User: I want to learn what is predicted to make a nanobody bind better to this target, a DUF4258 domain-containing protein from Haliscomenobacter sp. Its sequence, possibly one domain of the full protein, is:
Target: MPKVVISGHAREQMEERGITEEIVFSIIENPQQTIAQGENKLIYQSIWYFEDEGKDFLVRVFVNIVKIPNLVITVYLTSKVEKYWRNEN
The binder is a 120-residue nanobody, and this is the first reference:
Starting design: QVQLVESGGGLVQPGGSLRLSCAASGFAFSSHIMSWVRQAPGEGFEWVSSISKDGTIDDGDSAKGRFTTSRDDAKNTLYLQMSNLQPEDTGVYYCATEKEYGFIYFIDSWGQGTQVTVSS

A model of the two together, with the target as the first chain:
């Protein structure tokens, strides 16, 4: 699917957390992990280094995939990478 | 600064036709991929069509065979000619720009939309 829209709510979360559109676009295009959340949603997530904070965060992008364009519902930023990182082979 | 103003919507009977227009300003219209997106009451957005800088059209399933997208770069205007309209085409039609990132296209700037209602 090539078309995506970012919801107003997701944009508010991005602004509050210092997440740029470039970060979100990069993660959706080439995620380190993709997690299915039922039939209609995906979580695209990647570990991203934030220079201002001097450390890695997990950026999680929640997307409704039912329609084209896909809708970015929200974005979640956490330093607790191990809590959300899937250990799959 | 980017302004997109849709017009041409209205009430039409099934089988009817409408021509939507989108007046663009505040950016280099000819350098942008433009699209039509619609939203039925209580539904998510549905991509209708896109038209590239060189005039190449990419149609969504709802547009194939019934809708024609065009652009007039001299007038900074995007058009959607709709024919054989049916009740399921009812919704708000938005003009938008697209931003290309890798192989993904993001719907970037939006107009306020124009209402299309198809009802007997």
């Amino acid at each position: 699917m090539p078309k995506v829209v970012i919801s107003g709510h997701a944009r508010e979360q991005m602004e509050e957390r210092g997440i740029t559109e470039e970060i979100v676009f990069s993660i959706i295009e080439n995620p380190q992990q993709t997690i299915a959340q039922g039939e209609n949603k995906l979580i695209y997530q990647s570990i991203w280094y934030f220079e201002d904070e001097g450390k890695d965060f997990l950026v999680r992008v929640f997307v409704n995939i039912v329609k084209i364009p896909n809708l970015v519902i929200t974005v979640y930023l956490t330093s607790k990478v191990e809590k959300y990182w899937r250990n799959e082979n | 600064q980017v302004q997109l103003v849709e017009s041409g919507g209205g009430l039409v009977q099934p089988g009817g036709s409408l021509r939507l227009s989108c007046a663009a300003s505040g950016f280099a219209f000819s350098s942008h991929i433009m699209s039509w997106v619609r939203q039925a009451p209580g539904e998510g957005f549905e991509w209708v069509s896109s038209i590239s800088k060189d005039g190449t059209i990419d149609d969504g399933d709802s547009a194939k065979g019934r809708f024609t997208t065009s652009r007039d770069d001299a007038k900074n205007t995007l058009y959607l000619q709709m024919s054989n309209l049916q009740p399921e085409d009812t919704g708000v039609y938005y003009c938008a720009t697209e931003k290309e990132y890798g192989f993904i296209y993001f719907i970037d700037s939006w107009g306020q939309g124009t209402q299309v209602t198809v009802s007997s």
How does it sit?

Advisor: Mostly through CDR3, the long loop from about E98 to D108. Binder Y105 and I107 pair backbone to backbone with target strand residues P2 and V4. Around them, binder I104 and F106 pack against target V4 and I28, with F106 also on F25 and I104 also on P2 and E29. Binder Y101 packs on target E22, F25 and S26 and hydrogen-bonds to S26, while F103 packs on E29. Charges pair too: binder K99 with target E21, E98 with K3, and framework E43 with K67. Binder D108 lies close to target E21, which is also negative. Framework F45, W47 and W110 add greasy contacts with P69, with K3 and I68, and with V5.

The structures are computed models, and every shift in binding is likewise a prediction, not a measurement. Each step tries its mutations on the reference, which changes only when a variant is predicted to bind better.

User: Start with CDR3. Would you be able to tell me whether Y105W + F106Y damages the interface between this binder and the target?

Advisor: Yes, binding likely suffers, and by a large margin, so the reference stays. Y105 holds target P2 and V4 through its backbone, and F106 packs on V4, F25 and I28. The variant gives no confident placement, so its contacts can't be read. One possible reason is that Y106 brings a polar hydroxyl to a greasy patch, but the two mutations came together and neither can be blamed alone.

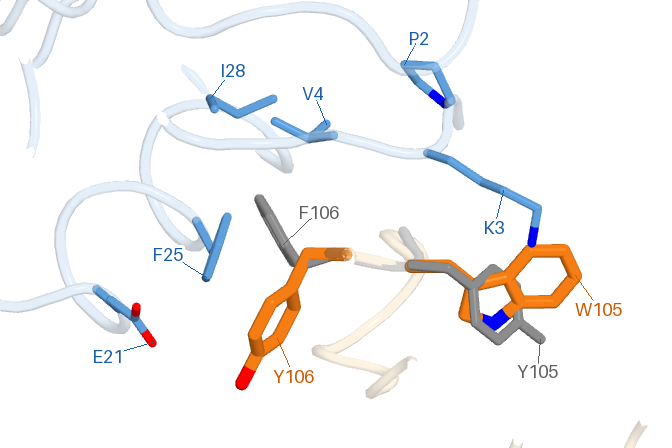
Close-up of Y105W and F106Y, with the old side chains in gray, the new ones in orange and target residues P2, K3, V4, E21, F25 and I28 in blue. Each close-up shows one of several predicted models, with close polar atoms joined by dashes; the text goes by what most predictions agree on, which may be fewer bonds.

User: Next, the tyrosine near the start of that loop. Would Y101I make the binder better?

Advisor: Probably not; it looks worse, and the reference is kept. Y101 packs on target E22, F25 and S26 and hydrogen-bonds to S26. I101 keeps only the packing on F25. Isoleucine is smaller and its side chain can't hydrogen-bond, which probably accounts for the loss.

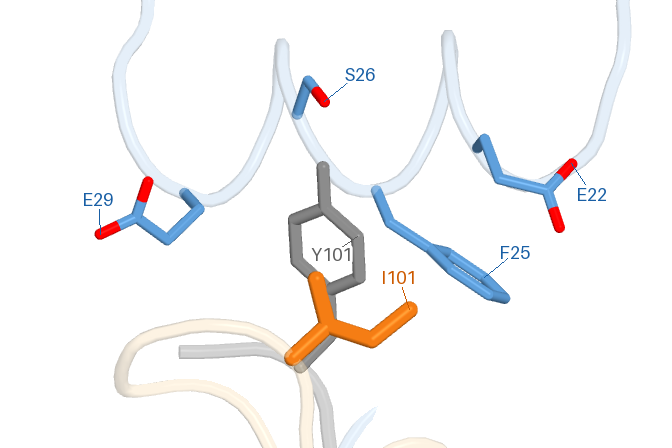
Close-up of Y101I with target residues E22, F25, S26 and E29.

User: If you can, please tell me: with the S50G + I104F variant, does the binder become less sticky toward the target? S50 is in CDR2, I104 in CDR3.

Advisor: Yes, less sticky by prediction, so the reference doesn't move. The contacts don't clearly say why. F104 packs on the same four target residues as I104 did: P2, V4, I28 and E29. S50 only grazed target K3, and G50 has no lasting contact. Elsewhere, binder K99 stops packing on target F25, while Y105 starts packing on K3. The pair can't be separated.

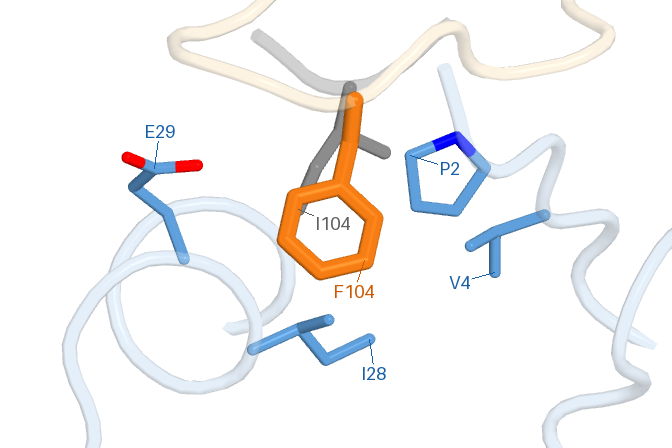
Close-up of I104F with target residues P2, V4, I28 and E29.

User: Does D58E + F103T do anything to binding at all? That is one CDR2 position and one at the tip of CDR3.

Advisor: Yes, it is predicted to strengthen it, and this variant becomes the reference. D58 had no steady contact, whereas E58 forms a salt bridge with target K3; the same charge on a longer side chain probably reaches further. F103 packed on target E29, and T103 instead hydrogen-bonds to E29, through its backbone as well as its side chain. The gain belongs to the pair, since neither mutation was tried alone.

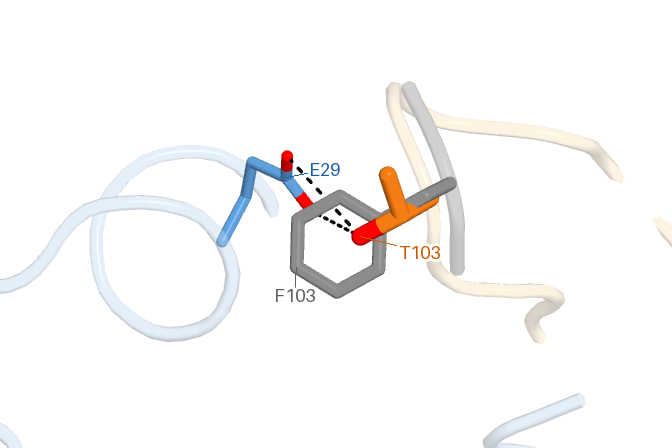
Close-up of F103T with target residue E29.

User: What happens to binding of the target when the binder carries K99T + Y105W, both in CDR3?

Advisor: Binding probably deteriorates, and the reference stands. K99 formed a salt bridge with target E21 and packed on F25; T99 does neither steadily. W105 keeps what Y105 had, namely packing on target M1 and backbone pairing with P2 and V4. Binder I107 also loses its packing on V5. The likeliest reason is the missing positive charge opposite E21, though the two mutations were made together.

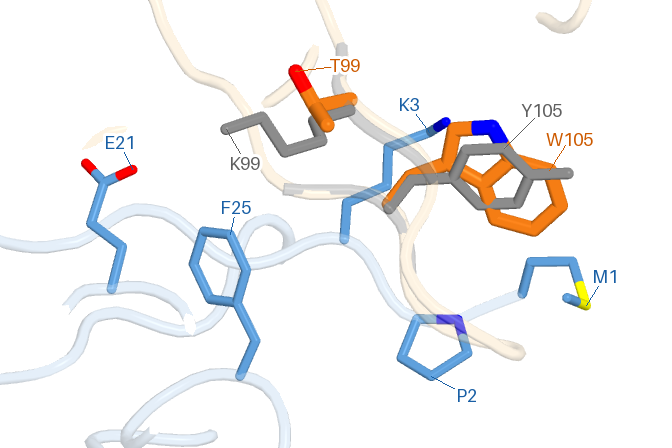
Close-up of Y105W and K99T with target residues M1, P2, K3, E21 and F25.

User: Would you be able to tell me whether F106L + D108T damages the interface between this binder and the target?

Advisor: No, it likely benefits binding, and by a large margin, so this is the new reference. F106 packed on target V4, F25 and I28; L106 packs on V5, I6, E21 and F25. T108 merely grazes target R11, but it removes the negative charge that D108 held near E21, and easing that repulsion may help. Binder Y101 now hydrogen-bonds to E21, and the G44 backbone bonds to K67. K99 no longer packs on F25, nor Y101 on S26. How the credit divides is unknown.

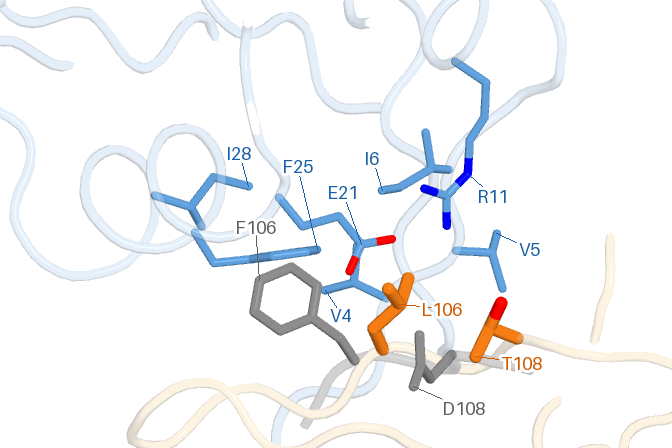
Close-up of F106L and D108T with target residues V4, V5, I6, R11, E21, F25 and I28.

User: Would T103S + I107L make the binder better? Both swaps look mild.

Advisor: Probably not; it looks worse, and the reference holds. S103 keeps both hydrogen bonds to target E29 but no longer packs on it, perhaps because serine lacks threonine's methyl group. L107 keeps everything I107 had: packing on target K3, V5 and P69, and backbone pairing with V4. The G44 backbone bond to K67 goes as well. The two mutations remain untested apart.

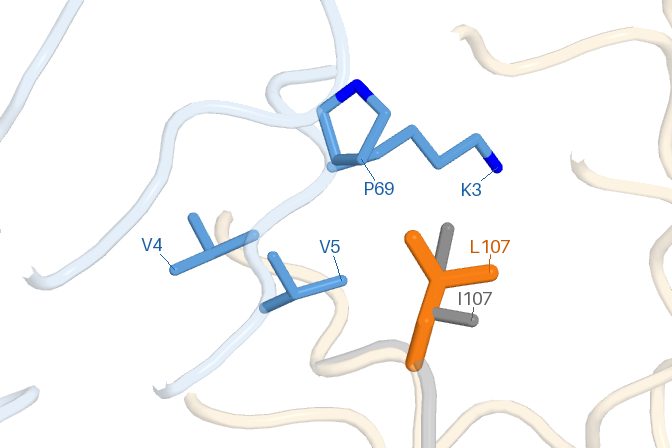
Close-up of I107L with target residues K3, V4, V5 and P69.

User: If you can, please tell me: with the Y101N + T108I variant, does the binder become less sticky toward the target?

Advisor: Yes, much less sticky, according to the prediction, so the reference is unchanged. In the reference, Y101 hydrogen-bonds to target E21 and packs on E21, E22 and F25, while T108 only grazes R11. No reliable placement comes out for the variant. Asparagine is small and has no ring to cover F25, which may matter, but T108I changed at the same time.

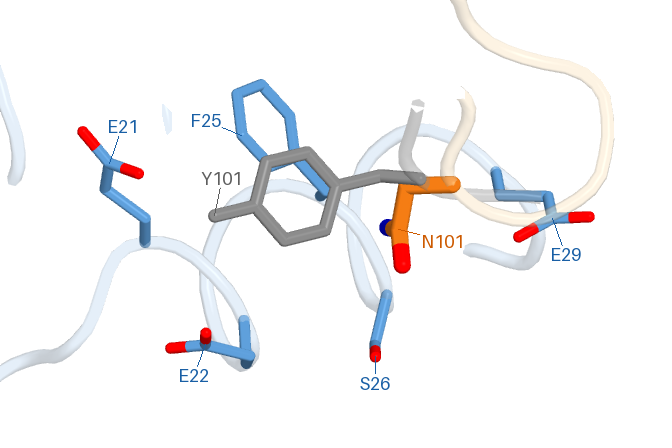
Close-up of Y101N with target residues E21, E22, F25, S26 and E29.

User: Does K99Y + I104R do anything to binding at all?

Advisor: Yes, it is predicted to weaken it badly, and the reference remains. Y99 loses the salt bridge K99 made with target E21. R104 gains one with E29 and packs on P2 and I28, but gives up I104's packing on V4 and F25. Hydrogen bonds from binder S50 to K3, Y101 to E21 and G44 to K67 vanish too. A charged side chain probably suits this greasy patch poorly, even with E29 nearby, although K99Y may share the blame.

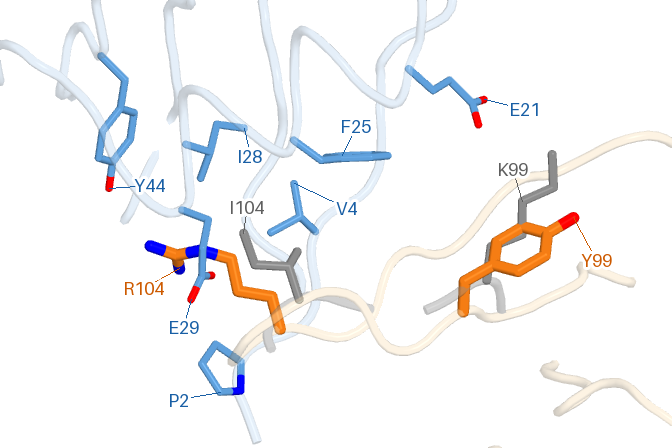
Close-up of I104R and K99Y with target residues P2, V4, E21, F25, I28, E29 and Y44.

User: What happens to binding of the target when the binder carries L106Y + I107P?

Advisor: Binding probably deteriorates sharply, so the reference stays put. Y106 keeps only F25 of the target residues L106 packed on, losing V5, I6 and E21. P107 packs on V5 alone and loses the backbone pairing with V4, plausibly because proline's backbone has less capacity to hydrogen-bond. Binder K99 and Y101 both lose their bonds to E21. The damage can't be split between the two.

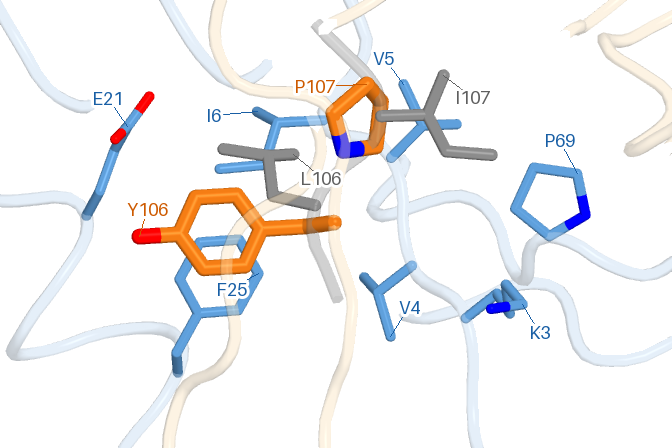
Close-up of L106Y and I107P with target residues K3, V4, V5, I6, E21, F25 and P69.

User: Would you be able to tell me whether S50D + Y101H damages the interface between this binder and the target?

Advisor: Yes, binding likely suffers, and heavily; the reference is retained. D50 turns S50's hydrogen bond with target K3 into a salt bridge, yet binder E98 stops packing on that same lysine. H101 keeps the hydrogen bond to E21 but packs only on F25, no longer on E21 or E22. Histidine's smaller ring may simply cover less. L106 also loses its packing on E21, and which mutation costs more is unclear.

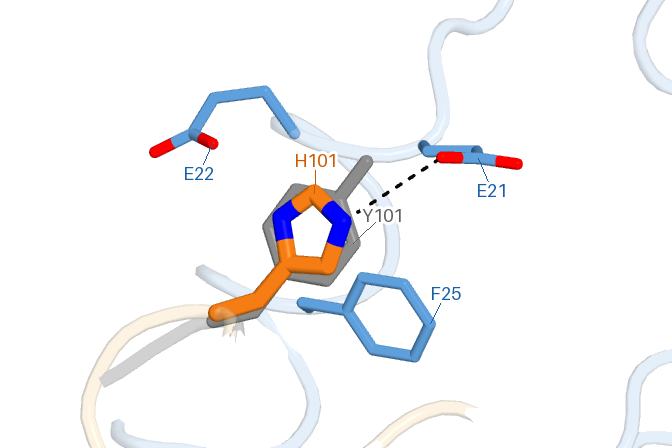
Close-up of Y101H with target residues E21, E22 and F25.

User: Would T103I make the binder better? It is a single mutation this time.

Advisor: Probably not; it looks worse, and the reference persists. I103 still packs on target E29, but both of T103's hydrogen bonds to E29 are gone, as is the one from the G44 backbone to K67. Isoleucine's side chain has no polar group to offer E29, a likely part of the loss.

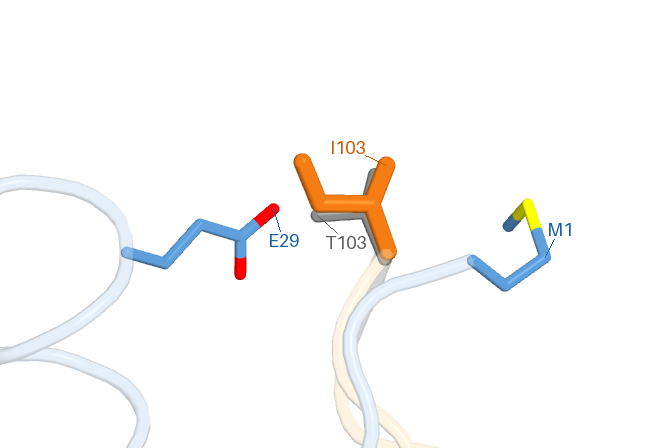
Close-up of T103I with target residues M1 and E29.

User: If you can, please tell me: with the Y101M variant, does the binder become less sticky toward the target?

Advisor: Yes, less sticky, the prediction says, and the reference carries on. M101 packs on the same target residues as Y101: E21, E22 and F25. What disappears is the hydrogen bond to E21, which methionine's greasy side chain is poorly suited to make. Binder I104 gains packing on P2, and the G44 bond to K67 is lost. Bulk alone therefore doesn't seem to replace tyrosine.

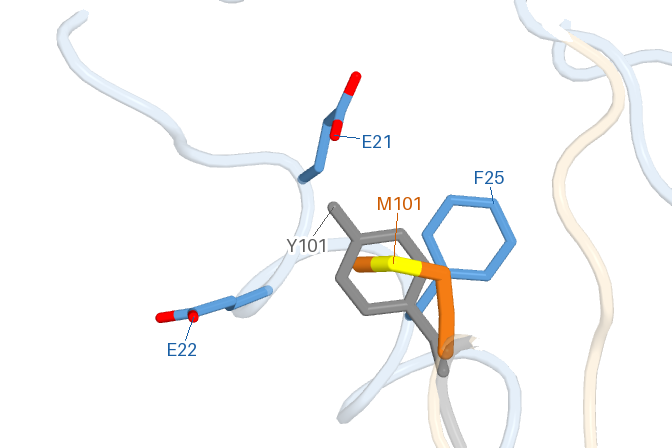
Close-up of Y101M with target residues E21, E22 and F25.

User: Does S50G + L106I do anything to binding at all?

Advisor: Yes, it is predicted to weaken it severely, so the reference is not replaced. G50 loses S50's hydrogen bond to target K3. I106 packs only on F25, where L106 also reached V5, I6 and E21. Leucine and isoleucine are equally greasy, so the difference in shape probably matters here. Binder K99 and Y101 lose their bonds to E21 too, and the blame stays shared.

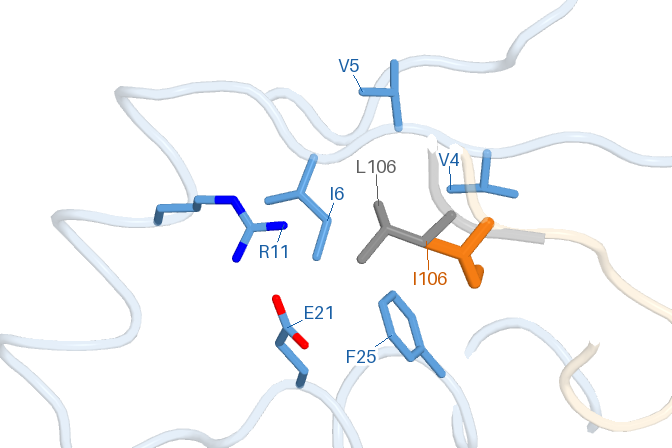
Close-up of L106I with target residues V4, V5, I6, R11, E21 and F25.

User: What happens to binding of the target when the binder carries Y101Q + Y105K?

Advisor: Binding probably deteriorates, again by a lot, leaving the reference as it was. The model can't place this variant with confidence, so there are no new contacts to compare. Q101 is polar but lacks the aromatic ring that Y101 rests on target F25, a possible reason. Y105K can't be ruled out as a cause.

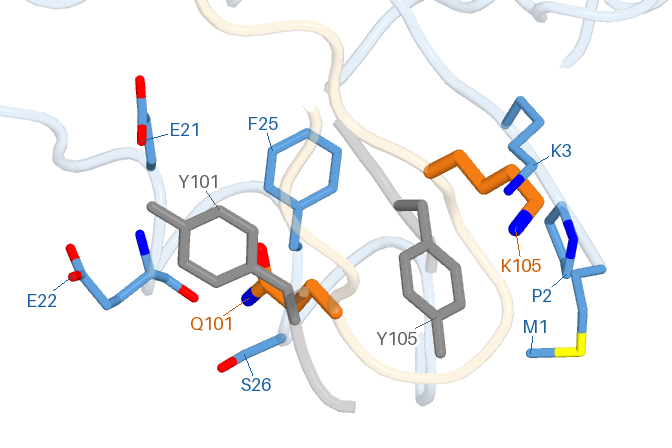
Close-up of Y101Q and Y105K, laid onto the earlier design's pose, with target residues M1, P2, K3, E21, E22, F25 and S26.

User: Would you be able to tell me whether I104Y damages the interface between this binder and the target?

Advisor: No, it likely benefits binding, and the variant becomes the reference. Y104 keeps I104's packing on target V4, F25, I28 and E29 and adds P2, probably because its side chain is larger. The G44 backbone bond to K67 is lost, yet the prediction still improves. As a single mutation, this gain can be assigned to position 104.

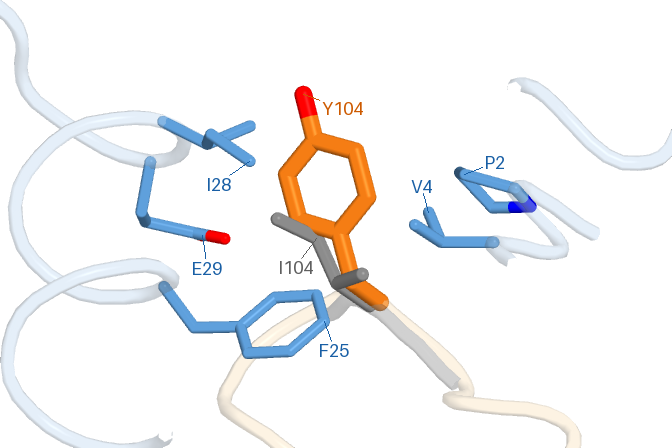
Close-up of I104Y with target residues P2, V4, F25, I28 and E29.

User: Would Y104D make the binder better, at that same position?

Advisor: Probably not; it looks far worse, and the reference keeps Y104. The variant has no trustworthy placement. Aspartate is small and negative, so it probably can't replace tyrosine's packing on target P2, V4, F25 and I28, and E29 beside them is negative as well.

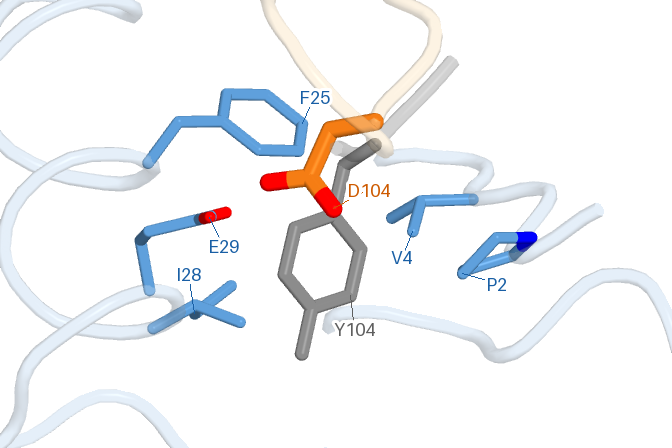
Close-up of Y104D, laid onto the earlier design's pose, with target residues P2, V4, F25, I28 and E29.

User: If you can, please tell me: with the Y101M + Y105K variant, does the binder become less sticky toward the target?

Advisor: Yes, less sticky, as predicted, and the reference stays. M101 loses the hydrogen bond to target E21 and the packing on E22. K105 keeps the backbone pairing with P2 and V4 and even packs on M1 and K3. The missing hydrogen bond at 101 is the likelier reason, though the mutations came as a pair.

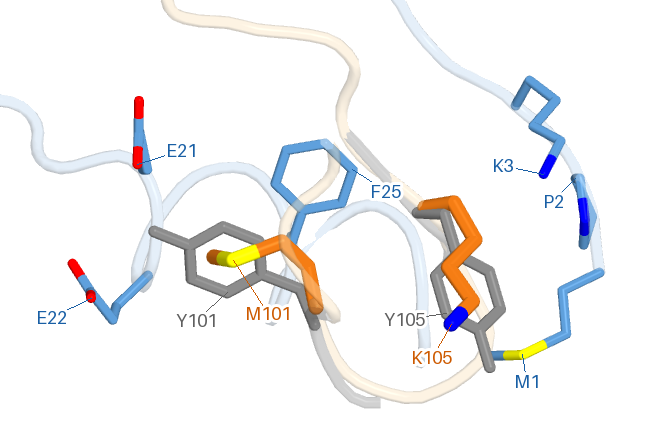
Close-up of Y101M and Y105K with target residues M1, P2, K3, E21, E22 and F25.

User: So which design stands as the overall best?

Advisor: The reference set by I104Y. It carries D58E, F103T, I104Y, F106L and D108T, and is predicted to bind far better than the starting design.
Final design: QVQLVESGGGLVQPGGSLRLSCAASGFAFSSHIMSWVRQAPGEGFEWVSSISKDGTIEDGDSAKGRFTTSRDDAKNTLYLQMSNLQPEDTGVYYCATEKEYGTYYLITSWGQGTQVTVSS

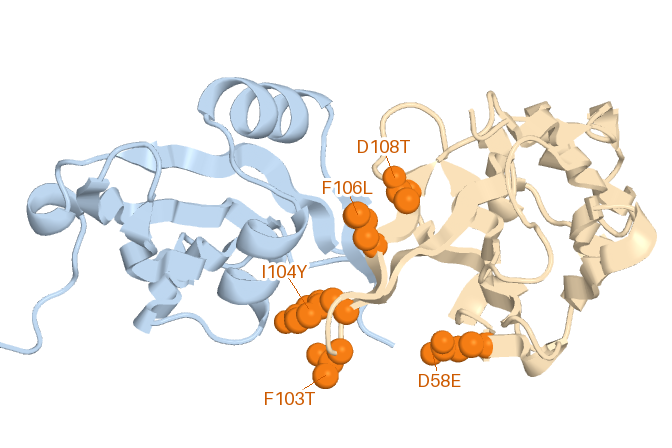
The whole final complex, with the target in pale blue, the binder in pale orange and the side chains that differ from the start as orange spheres.

User: What does this target want from a binder, then?

Advisor: The predictions favor a CDR3 that lies along the target's P2 to V4 strand and covers the greasy patch around F25 and I28, with polar and charged contacts around it.

Position 101 favors tyrosine, which offers both a ring for F25 and a hydrogen bond to E21. Isoleucine and methionine each look worse alone; asparagine, histidine and glutamine also fail, but only alongside other mutations. Position 104 wants a large, greasy contact surface: tyrosine beats isoleucine, and aspartate is strongly disfavored. Arginine and phenylalanine did poorly there only in pairs, so their verdicts are less certain.

Position 106 seems to want leucine. It arrived together with D108T, and tyrosine and isoleucine were tested only with partners, so some doubt remains. At 103, threonine suits E29 by combining hydrogen bonds with packing; isoleucine alone loses the bonds.

For charge, keep K99 opposite target E21, and E58 and E98 near K3. Avoid a negative charge at 108, close to E21, though that advice rests on a paired change. S50 adds a hydrogen bond to K3, and neither glycine nor aspartate helped there in combination.

Positions 105 and 107 hold the strand through their backbones. Proline at 107 is best avoided, while the side chain at 105 looks less critical to that pairing, since tryptophan and lysine can both preserve it. Framework E43, F45, W47 and W110 also touch the target, but they were never varied, so the sensible course is to leave them alone.